User: The target is sporulation protein YabP from a Bacillota bacterium.

Target sequence: MENKLKVEEHHRLVLVDREQMEVSGVQGVVNFDDQEIVVETNRGILKITGSDLHIKHLDLEAGKMEVEGLFAALEYSQSPGAKGKGLLGRLFR

Starting antibody Fv, numbered sequentially along each chain: VH: EVQLVESGGNLVQPGGSLRLSCEVSGFTISDFALSWVRQAPGQGLEWLSIIWRSGRIHYAESVKDRFTISRPDSKNTLYLQMNSLRAEDTGTYFCARSAFYRNNYGIVWGQGTTVTVSS VL: DIQMTQSPSSLSASVGDRVTITCQASQDISNLLNWYQQKPGKAPKLLIYGASNLHTGVSSKFSGSGSGTHFTLTISSLQPEDIATYYCQQLSQNGYSFGGGTKVEIK

Predicted starting complex, target first:
């Protein structure tokens, strides 16, 4: 069985014109609707707030996500941590 | 382990009401999007409603104004209040949890509860 | 809401046949599409997530492809245990609609 490509080690966020966002270090997407996307990253829980939000691409094997819409706010709510912390850790315990 | 268990399915007359329950375990109910899906006998799956982590709610047009999804803060239970029931509402009702994690990119399903609407 | 059109609605094939099922979305859903297998009286079982990723414990005879609006599920060699109804589901936003299903039978 071949190994998958490595999960992105860095958490990077690129926001273009408040309309397009690329996110790496993505470990999971806990919630998404057209106004809010909640992402578990390797650097904590990220809440993305806006309007007309939609995920254009999600590659959890590579830990990458692309989102379009009109972005309003970005908020981190947990300390950076290793895999298995935060919401993911609670889910599998 | 993660589990969802539906209950409250019953035989009811047209025009009646019924409340379904989905008790969850293995996760905090308010951390996830949760959905109701139904399947009429011999028919396909029909998504009915979702409640997001944020508390926002969306309904399929077929049940809008008749069904109400809720997730009380103090309980590990998702509800579906069904009013003005019709024969076409007969079917098996499932609750489901959605999350997108590596190798778990989908819906965890309950076993379903059966609703029959007939005279 | 996003409409998912699945075809064929049913098919009958011989043991060992390669089977392809398609799903069309009414708008771009990227790769946010799952495939499910459902046997009578049971909840749907996830086969493929994110259009092309095999779920843990699912046979590699199943494969998925596509992005945007056109998606396929392939069964490389149909066996009696694969008799079921198969569904696609979009997970893009604002509720998660299903395709109408494809009932797969053995001749």
């Amino acid at each position: 069985m071949e190994n998958k490509l490595k999960v992105e080690e860095h958490h990077r966020l690129v926001l273009v014109d408040r309309e397009q966002m690329e996110v790496s270090g993505v470990q999971g997407v806990v919630n998404f609707d057209d106004q809010e996307i909640v992402v578990e990253t390797n650097r904590g829980i990220l809440k993305i707030t806006g309007s007309d939000l939609h995920i254009k691409h999600l590659d959890l094997e590579a830990g990458k996500m692309e989102v379009e819409g009109l972005f309003a706010a970005l908020e981190y709510s947990q300390s950076p941590g290793a895999k298995g912390k935060g919401l993911l850790g609670r889910l599998f315990r | 382990e993660v589990q969802l268990v539906e209950s409250g399915g019953n035989l009811v007359q047209p025009g009646g009401s019924l409340r379904l329950s989905c008790e969850v375990s293995g996760f905090t109910i308010s951390d996830f999007a949760l959905s109701w899906v139904r399947q009429a006998p011999g028919q396909g799956l029909e998504w009915l409603s979702i409640i997001w982590r944020s508390g926002r709610i969306h309904y399929a047009e077929s049940v809008k104004d008749r069904f109400t999804i809720s997730r009380p803060d103090s309980k590990n239970t998702l509800y579906l209040q069904m009013n003005s029931l019709r024969a076409e509402d007969t079917g098996t009702y499932f609750c489901a949890r959605s999350a997108f994690y590596r190798n778990n990119y989908g819906i965890v399903w309950g076993q379903g509860t059966t609703v029959t609407v007939s005279s | 809401d996003i409409q998912m059109t699945q075809s064929p609605s049913s098919l009958s094939a011989s043991v060992g046949d390669r089977v392809t099922i398609t799903c069309q979305a009414s708008q771009d859903i990227s790769n946010l599409l799952n495939w499910y297998q459902q046997k009578p009286g049971k909840a749907p079982k996830l086969l493929i997530y994110g259009a092309s990723n095999l779920h843990t414990g699912v046979s590699s005879k199943f494969s998925g492809s596509g992005s945007g609006t056109h998606f396929t599920l392939t069964i490389s060699s149909l066996q009696p245990e694969d008799i079921a109804t198969y569904y696609c589901q979009q997970l893009s936003q604002n509720g998660y609609s299903f395709g109408g299903g494809t009932k797969v039978e053995i001749k």

Model: The structures and binding effects here are computed rather than measured, and may be mistaken.

User: With H: and L: marking the binder's heavy and light chains, and target residues unprefixed, is L:Asn53→Arg favourable or unfavourable for binding?

Model: Neither; it is predicted to be neutral. In CDR-L2, L:Asn53 only grazes Glu61. Arginine rests against it but forms no salt bridge, while H:Arg53 ends up near the like-charged Arg90. The starting sequence remains the template, the best design so far.

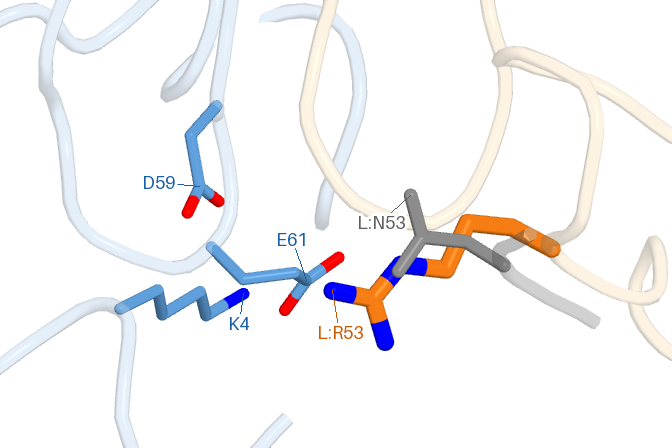
L:Asn53→Arg near Lys4, Asp59 and Glu61, with the old side chain gray, the new one orange and target residues blue. Throughout, dashed lines are the polar contacts of just the one model drawn; the text counts only contacts that most of the models share.

User: What would you expect from H:Arg56→Thr/H:Asn103→Phe?

Model: Expect much weaker binding, likely. H:Arg56 in CDR-H2 forms a salt bridge with Asp33 and lies against Gln35, whereas H:Asn103 in CDR-H3 just brushes Glu61. Short, uncharged threonine could not keep that bridge, but the variant cannot be placed reliably on the target, and either mutation could be responsible. The template stays.

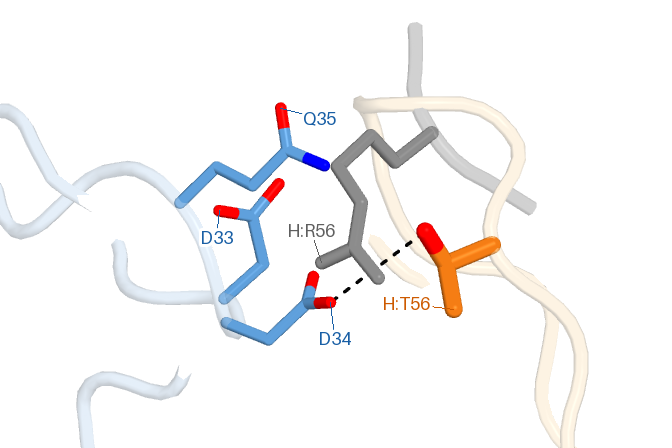
H:Arg56→Thr with Asp33, Asp34 and Gln35.

User: Does H:Ala33→Gly/H:Ala99→Asp/H:Asn103→Gly enhance binding?

Model: No, predicted binding is essentially unaltered. Neither position 33 in CDR-H1 nor 99 in CDR-H3 holds the target before or after, and glycine at 103 gives up only a glancing contact. Elsewhere, L:Tyr96 gains a hydrogen bond to the Phe32 backbone, H:Phe100 leaves Phe32, and bonds to the His57 and Leu58 backbone disappear. These shifts may offset one another, and nothing is carried forward.

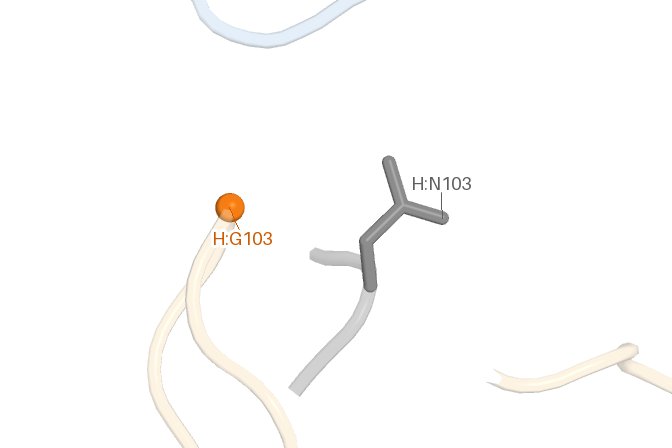
H:Asn103→Gly, with the old binder laid onto the new pose and no target residue close enough to draw.

User: Verdict on H:Phe100→Pro/H:Tyr101→Arg?

Model: Detrimental, by prediction. H:Phe100 in CDR-H3 makes a backbone-to-backbone hydrogen bond with strand residue Val29 and nestles among Val29, Phe32 and Leu58. H:Tyr101 contacts Gly28, Leu88 and Leu91 and hydrogen-bonds to Glu40. Proline lacks both the aromatic ring and a backbone NH, so it may disrupt this anchor. Without a dependable model of the new complex, that is a guess. The template is unchanged.

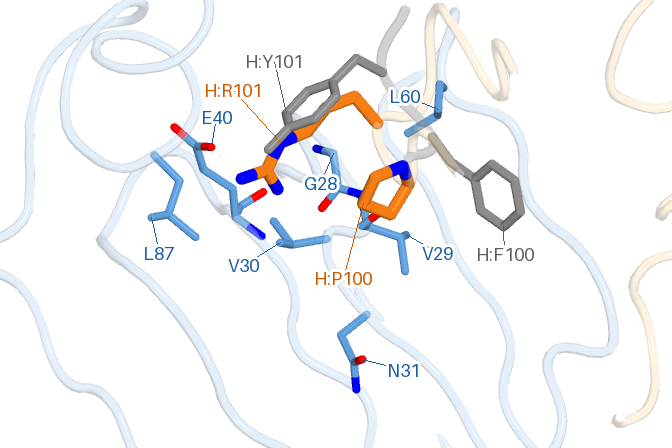
H:Phe100→Pro/H:Tyr101→Arg laid onto the earlier design's pose, near Val29, Val30, Glu40 and Leu87.

User: Does H:Tyr101→Phe/H:Tyr105→Phe/L:Ser30→Arg leave affinity intact?

Model: No, predicted affinity drops. Phenylalanine at 101 lacks the hydroxyl that bonds to Glu40, though at 105 it could plausibly still cover Leu58 and Leu60. In CDR-L1, the small L:Ser30 hydrogen-bonds to the backbone of Lys56 and His57, and arginine would bring bulk and positive charge beside that lysine. The variant's position is too uncertain to test these explanations, and it is set aside.

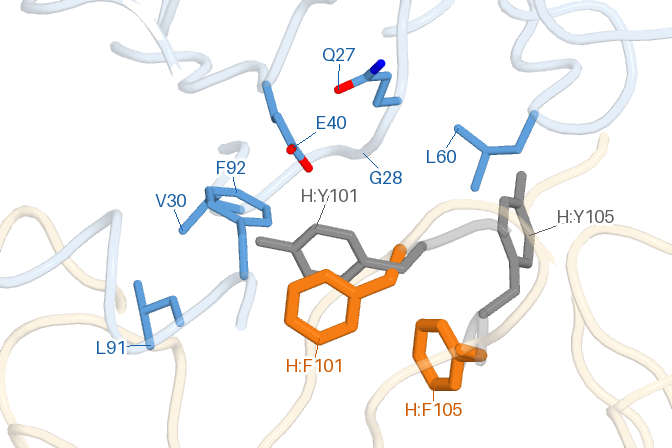
H:Tyr101→Phe/H:Tyr105→Phe among Gly28, Glu40, Leu60, Leu91 and Phe92.

User: Is H:Arg56→Tyr/L:Ser30→Asn favourable or unfavourable?

Model: Unfavourable, the prediction says. Tyrosine cannot reproduce the salt bridge to Asp33, and asparagine may fit the Lys56 and His57 backbone less well than serine. No trustworthy binding arrangement emerges. Each position has now changed in two weaker designs, always alongside another mutation, so the template keeps both residues without either being shown essential.

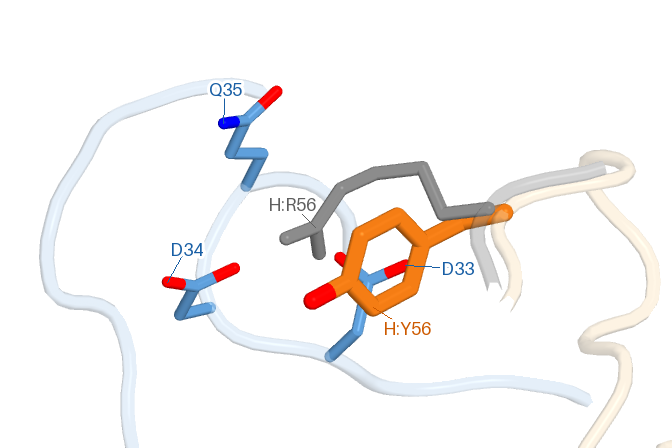
H:Arg56→Tyr laid onto the earlier design's pose, beside Asp33, Asp34 and Gln35.

User: What should we expect from L:Tyr49→Glu?

Model: Expect roughly unchanged binding. This framework tyrosine hydrogen-bonds to Glu61, and glutamate makes no lasting contact in its place. L:Ser30 also loses its bond to His57, while H:Tyr101 picks up Phe92. The Glu61 bond therefore seems dispensable, perhaps because water can substitute for it. The template stays.

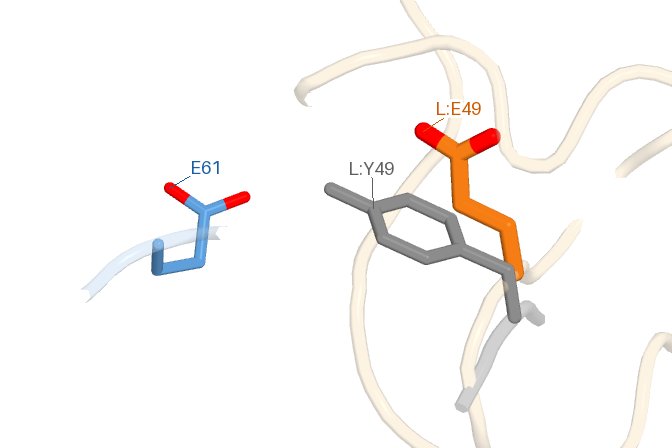
L:Tyr49→Glu beside Glu61.

User: Does H:Tyr105→Trp enhance binding?

Model: Yes, it is predicted to. Both residues sit in CDR-H3 against Leu58 and Leu60, and the larger indole probably covers this hydrophobic pair more fully. H:Tyr101 also trades Gly28 for Phe92, and L:Ser30 loses its His57 bond, but similar shifts at Phe92 and His57 accompany the neutral L:Tyr49→Glu. This design becomes the template.

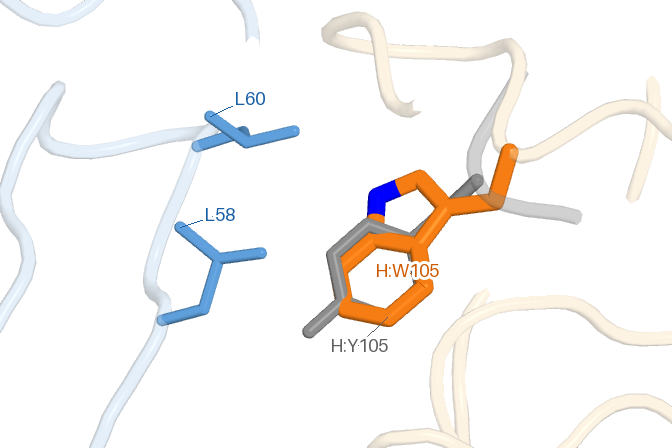
H:Tyr105→Trp with Leu58 and Leu60.

User: Verdict on H:Arg97→Tyr/L:Ser92→Thr/L:Asn94→His?

Model: Beneficial, as modelled. At the base of CDR-H3, H:Arg97 hardly reaches Leu91, whereas tyrosine lies against both Leu91 and Phe92 on the target's helix. An aromatic ring plausibly suits that greasy surface better than a charge. In CDR-L3, position 92 still only skims Phe32, and 94 stays clear of the target. Nearby, H:Phe32 gains Leu87, while H:Arg102 loses Glu61. The tyrosine is the likeliest contributor but is not tested alone, and all three mutations join the template.

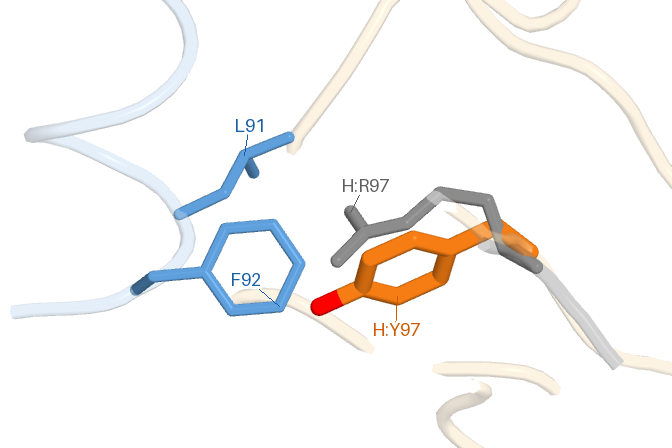
H:Arg97→Tyr with Leu91 and Phe92.

User: Does L:Leu32→Phe/L:Leu91→Pro leave affinity intact?

Model: No, computed affinity falls. Phenylalanine in CDR-L1 meets the same Phe32, Ile55 and Leu58 as leucine, and position 91 in CDR-L3 remains marginal to Phe32. The only loss is L:Ser30's contact with the Lys56 residue, so the contacts explain little. Crowding by the ring or loop strain from proline is possible. Neither mutation is kept.

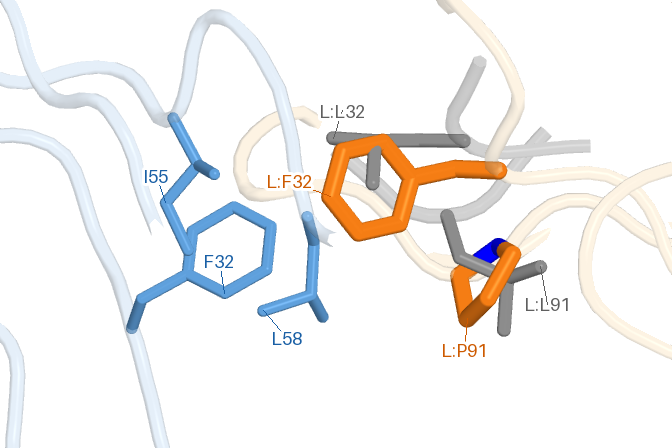
L:Leu32→Phe/L:Leu91→Pro with Phe32, Ile55 and Leu58.

User: Is H:Phe32→Tyr/H:Tyr101→Phe/L:Leu91→Pro favourable or unfavourable?

Model: Strongly unfavourable, by prediction. H:Phe32 in CDR-H1 sits among Val30, Leu87, Leu88 and Leu91. Tyrosine keeps only Val30 and Leu91, perhaps because its hydroxyl is unwelcome there. Position 101 retains Leu88 and Phe92 but loses Gly89, and the proline again scarcely meets Phe32. Contacts with Asn31, Lys56 and Glu61 also lapse. The cost cannot be assigned to one mutation, and the template stands.

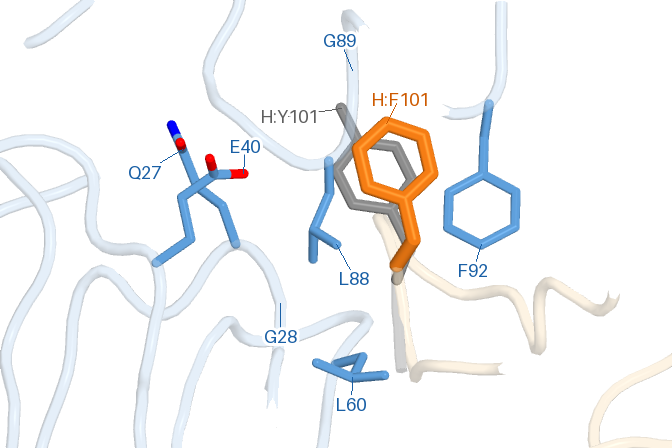
H:Tyr101→Phe near Glu40, Leu88, Gly89 and Phe92.

User: What would you expect from H:Arg53→Pro?

Model: Expect weaker binding, likely. In the template, this CDR-H2 arginine makes a backbone hydrogen bond to Asn31, leans on Asn31 and Val38, and forms a salt bridge with Glu36. Proline preserves only some contact with Asn31. Those losses apparently outweigh any relief from removing a positive charge near Lys47, so arginine stays.

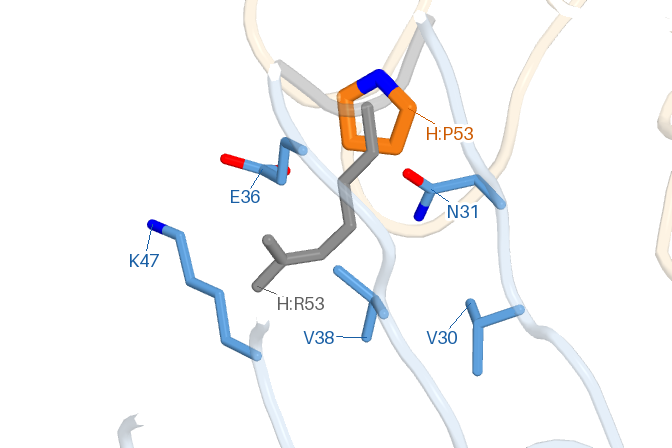
H:Arg53→Pro with Asn31, Glu36, Val38 and Lys47.

User: Does H:Tyr101→Arg/H:Arg102→Val enhance binding?

Model: Yes, the prediction is stronger binding. H:Tyr101 now touches Leu88, Gly89 and Phe92. Arginine keeps Leu88 and Phe92 and adds a salt bridge to Glu40, which fits a long, partly hydrophobic side chain with a charged tip. Valine at 102 keeps Leu60 and adds Glu61. The pair prevails despite lost contacts from H:Phe32 to Leu88, H:Trp52 to Asn31 and H:Phe100 to Leu58, and enters the template. This also casts suspicion on proline in the earlier H:Phe100→Pro/H:Tyr101→Arg design, although the background differs.

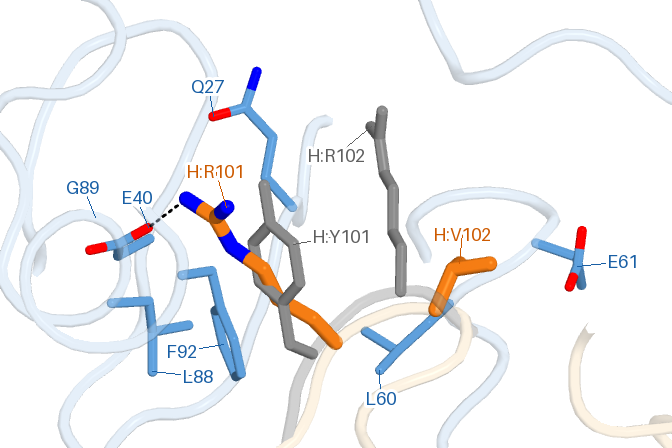
H:Tyr101→Arg/H:Arg102→Val with Glu40, Leu60, Glu61, Leu88 and Phe92.

User: Verdict on H:Asp31→Trp/H:Arg101→Phe/L:Gln93→Leu?

Model: Predicted to be highly detrimental. H:Asp31 in CDR-H1 pairs with Arg90 and touches Leu87, while tryptophan meets only Leu91. Phenylalanine at 101 contacts Gly28 and Leu88 but gives up Phe92 and the Glu40 bridge. Leucine in CDR-L3 keeps glutamine's neighbours, Asp33, Asp34 and His54, though it is a poor chemical match for them. H:Phe32, H:Tyr97 and H:Val102 each shed a contact too. Losing two salt bridges is the most plausible cause, and the template is retained.

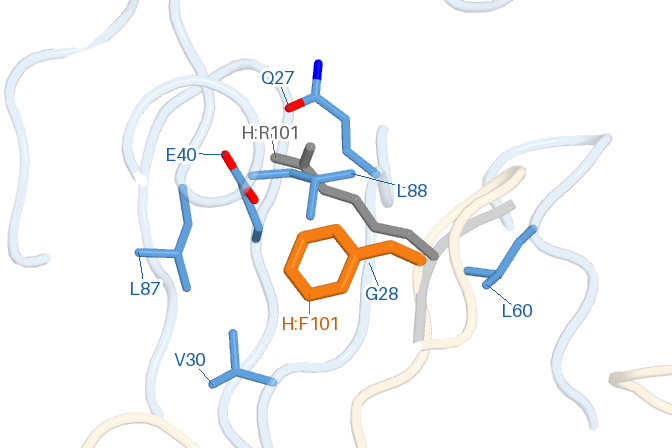
H:Arg101→Phe near Gly28, Glu40, Leu87 and Leu88.

User: Does H:Ser54→Gly/L:Thr92→Ile leave affinity intact?

Model: No, predicted affinity drops sharply. H:Ser54 in CDR-H2 hydrogen-bonds to Asp33, whereas glycine merely brushes Glu36. Isoleucine exchanges threonine's faint touch on Phe32 for contact with His54. H:Trp52 regains Asn31 and L:Tyr96 reaches Phe32, but the salt bridges to Glu36 and Glu40 and the hydrogen bond to Glu61 vanish. Either a looser loop or the bulkier isoleucine might shift the binder. Neither mutation is adopted.

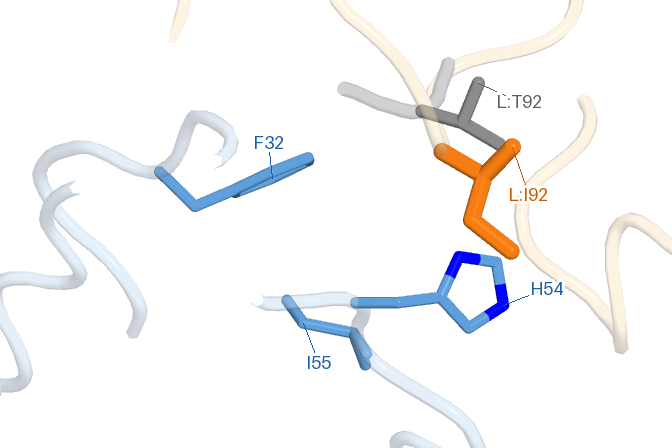
L:Thr92→Ile with Phe32, His54 and Ile55.

User: Which design is best overall?

Model: The one carrying H:Arg97→Tyr/H:Tyr101→Arg/H:Arg102→Val/H:Tyr105→Trp/L:Ser92→Thr/L:Asn94→His. It is predicted to bind far better than the start, with moderate confidence in the modelled interface.

Its sequence is: VH: EVQLVESGGNLVQPGGSLRLSCEVSGFTISDFALSWVRQAPGQGLEWLSIIWRSGRIHYAESVKDRFTISRPDSKNTLYLQMNSLRAEDTGTYFCAYSAFRVNNWGIVWGQGTTVTVSS VL: DIQMTQSPSSLSASVGDRVTITCQASQDISNLLNWYQQKPGKAPKLLIYGASNLHTGVSSKFSGSGSGTHFTLTISSLQPEDIATYYCQQLTQHGYSFGGGTKVEIK

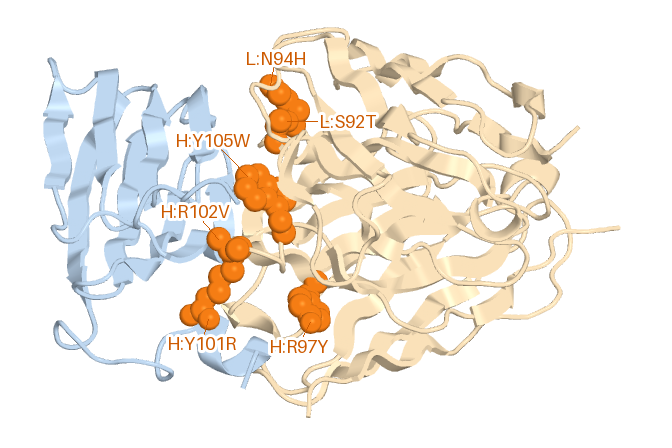
The whole final complex, with the target pale blue, the binder pale orange and side chains that differ from the start as orange spheres.

User: What does this target want from a binder?

Model: The predictions favour aromatic side chains on its hydrophobic patches: H:Trp105 over Leu58 and Leu60, H:Phe100 at Val29 and Phe32, and H:Phe32 and H:Tyr97 against the helix around Leu91. Smaller hydrophobic residues appear to suit H:102 and L:32.

Around those patches, they favour complementary charges: H:Arg53 for Glu36, H:Arg101 for Glu40, H:Arg56 for Asp33 or Asp34, and H:Asp31 for Arg90. Small hydroxyl-bearing residues at H:54 and L:30 supply hydrogen bonds to Asp33 and the Lys56 backbone.

They argue against proline at H:53, H:100 or L:91, phenylalanine at H:101, and exchanging salt bridges for hydrophobic bulk, while mutations at L:49 and L:53 make little difference. The clearest evidence supports H:Trp105 and H:Arg53, each tested alone; the other preferences rest on modelled contacts and combined mutations.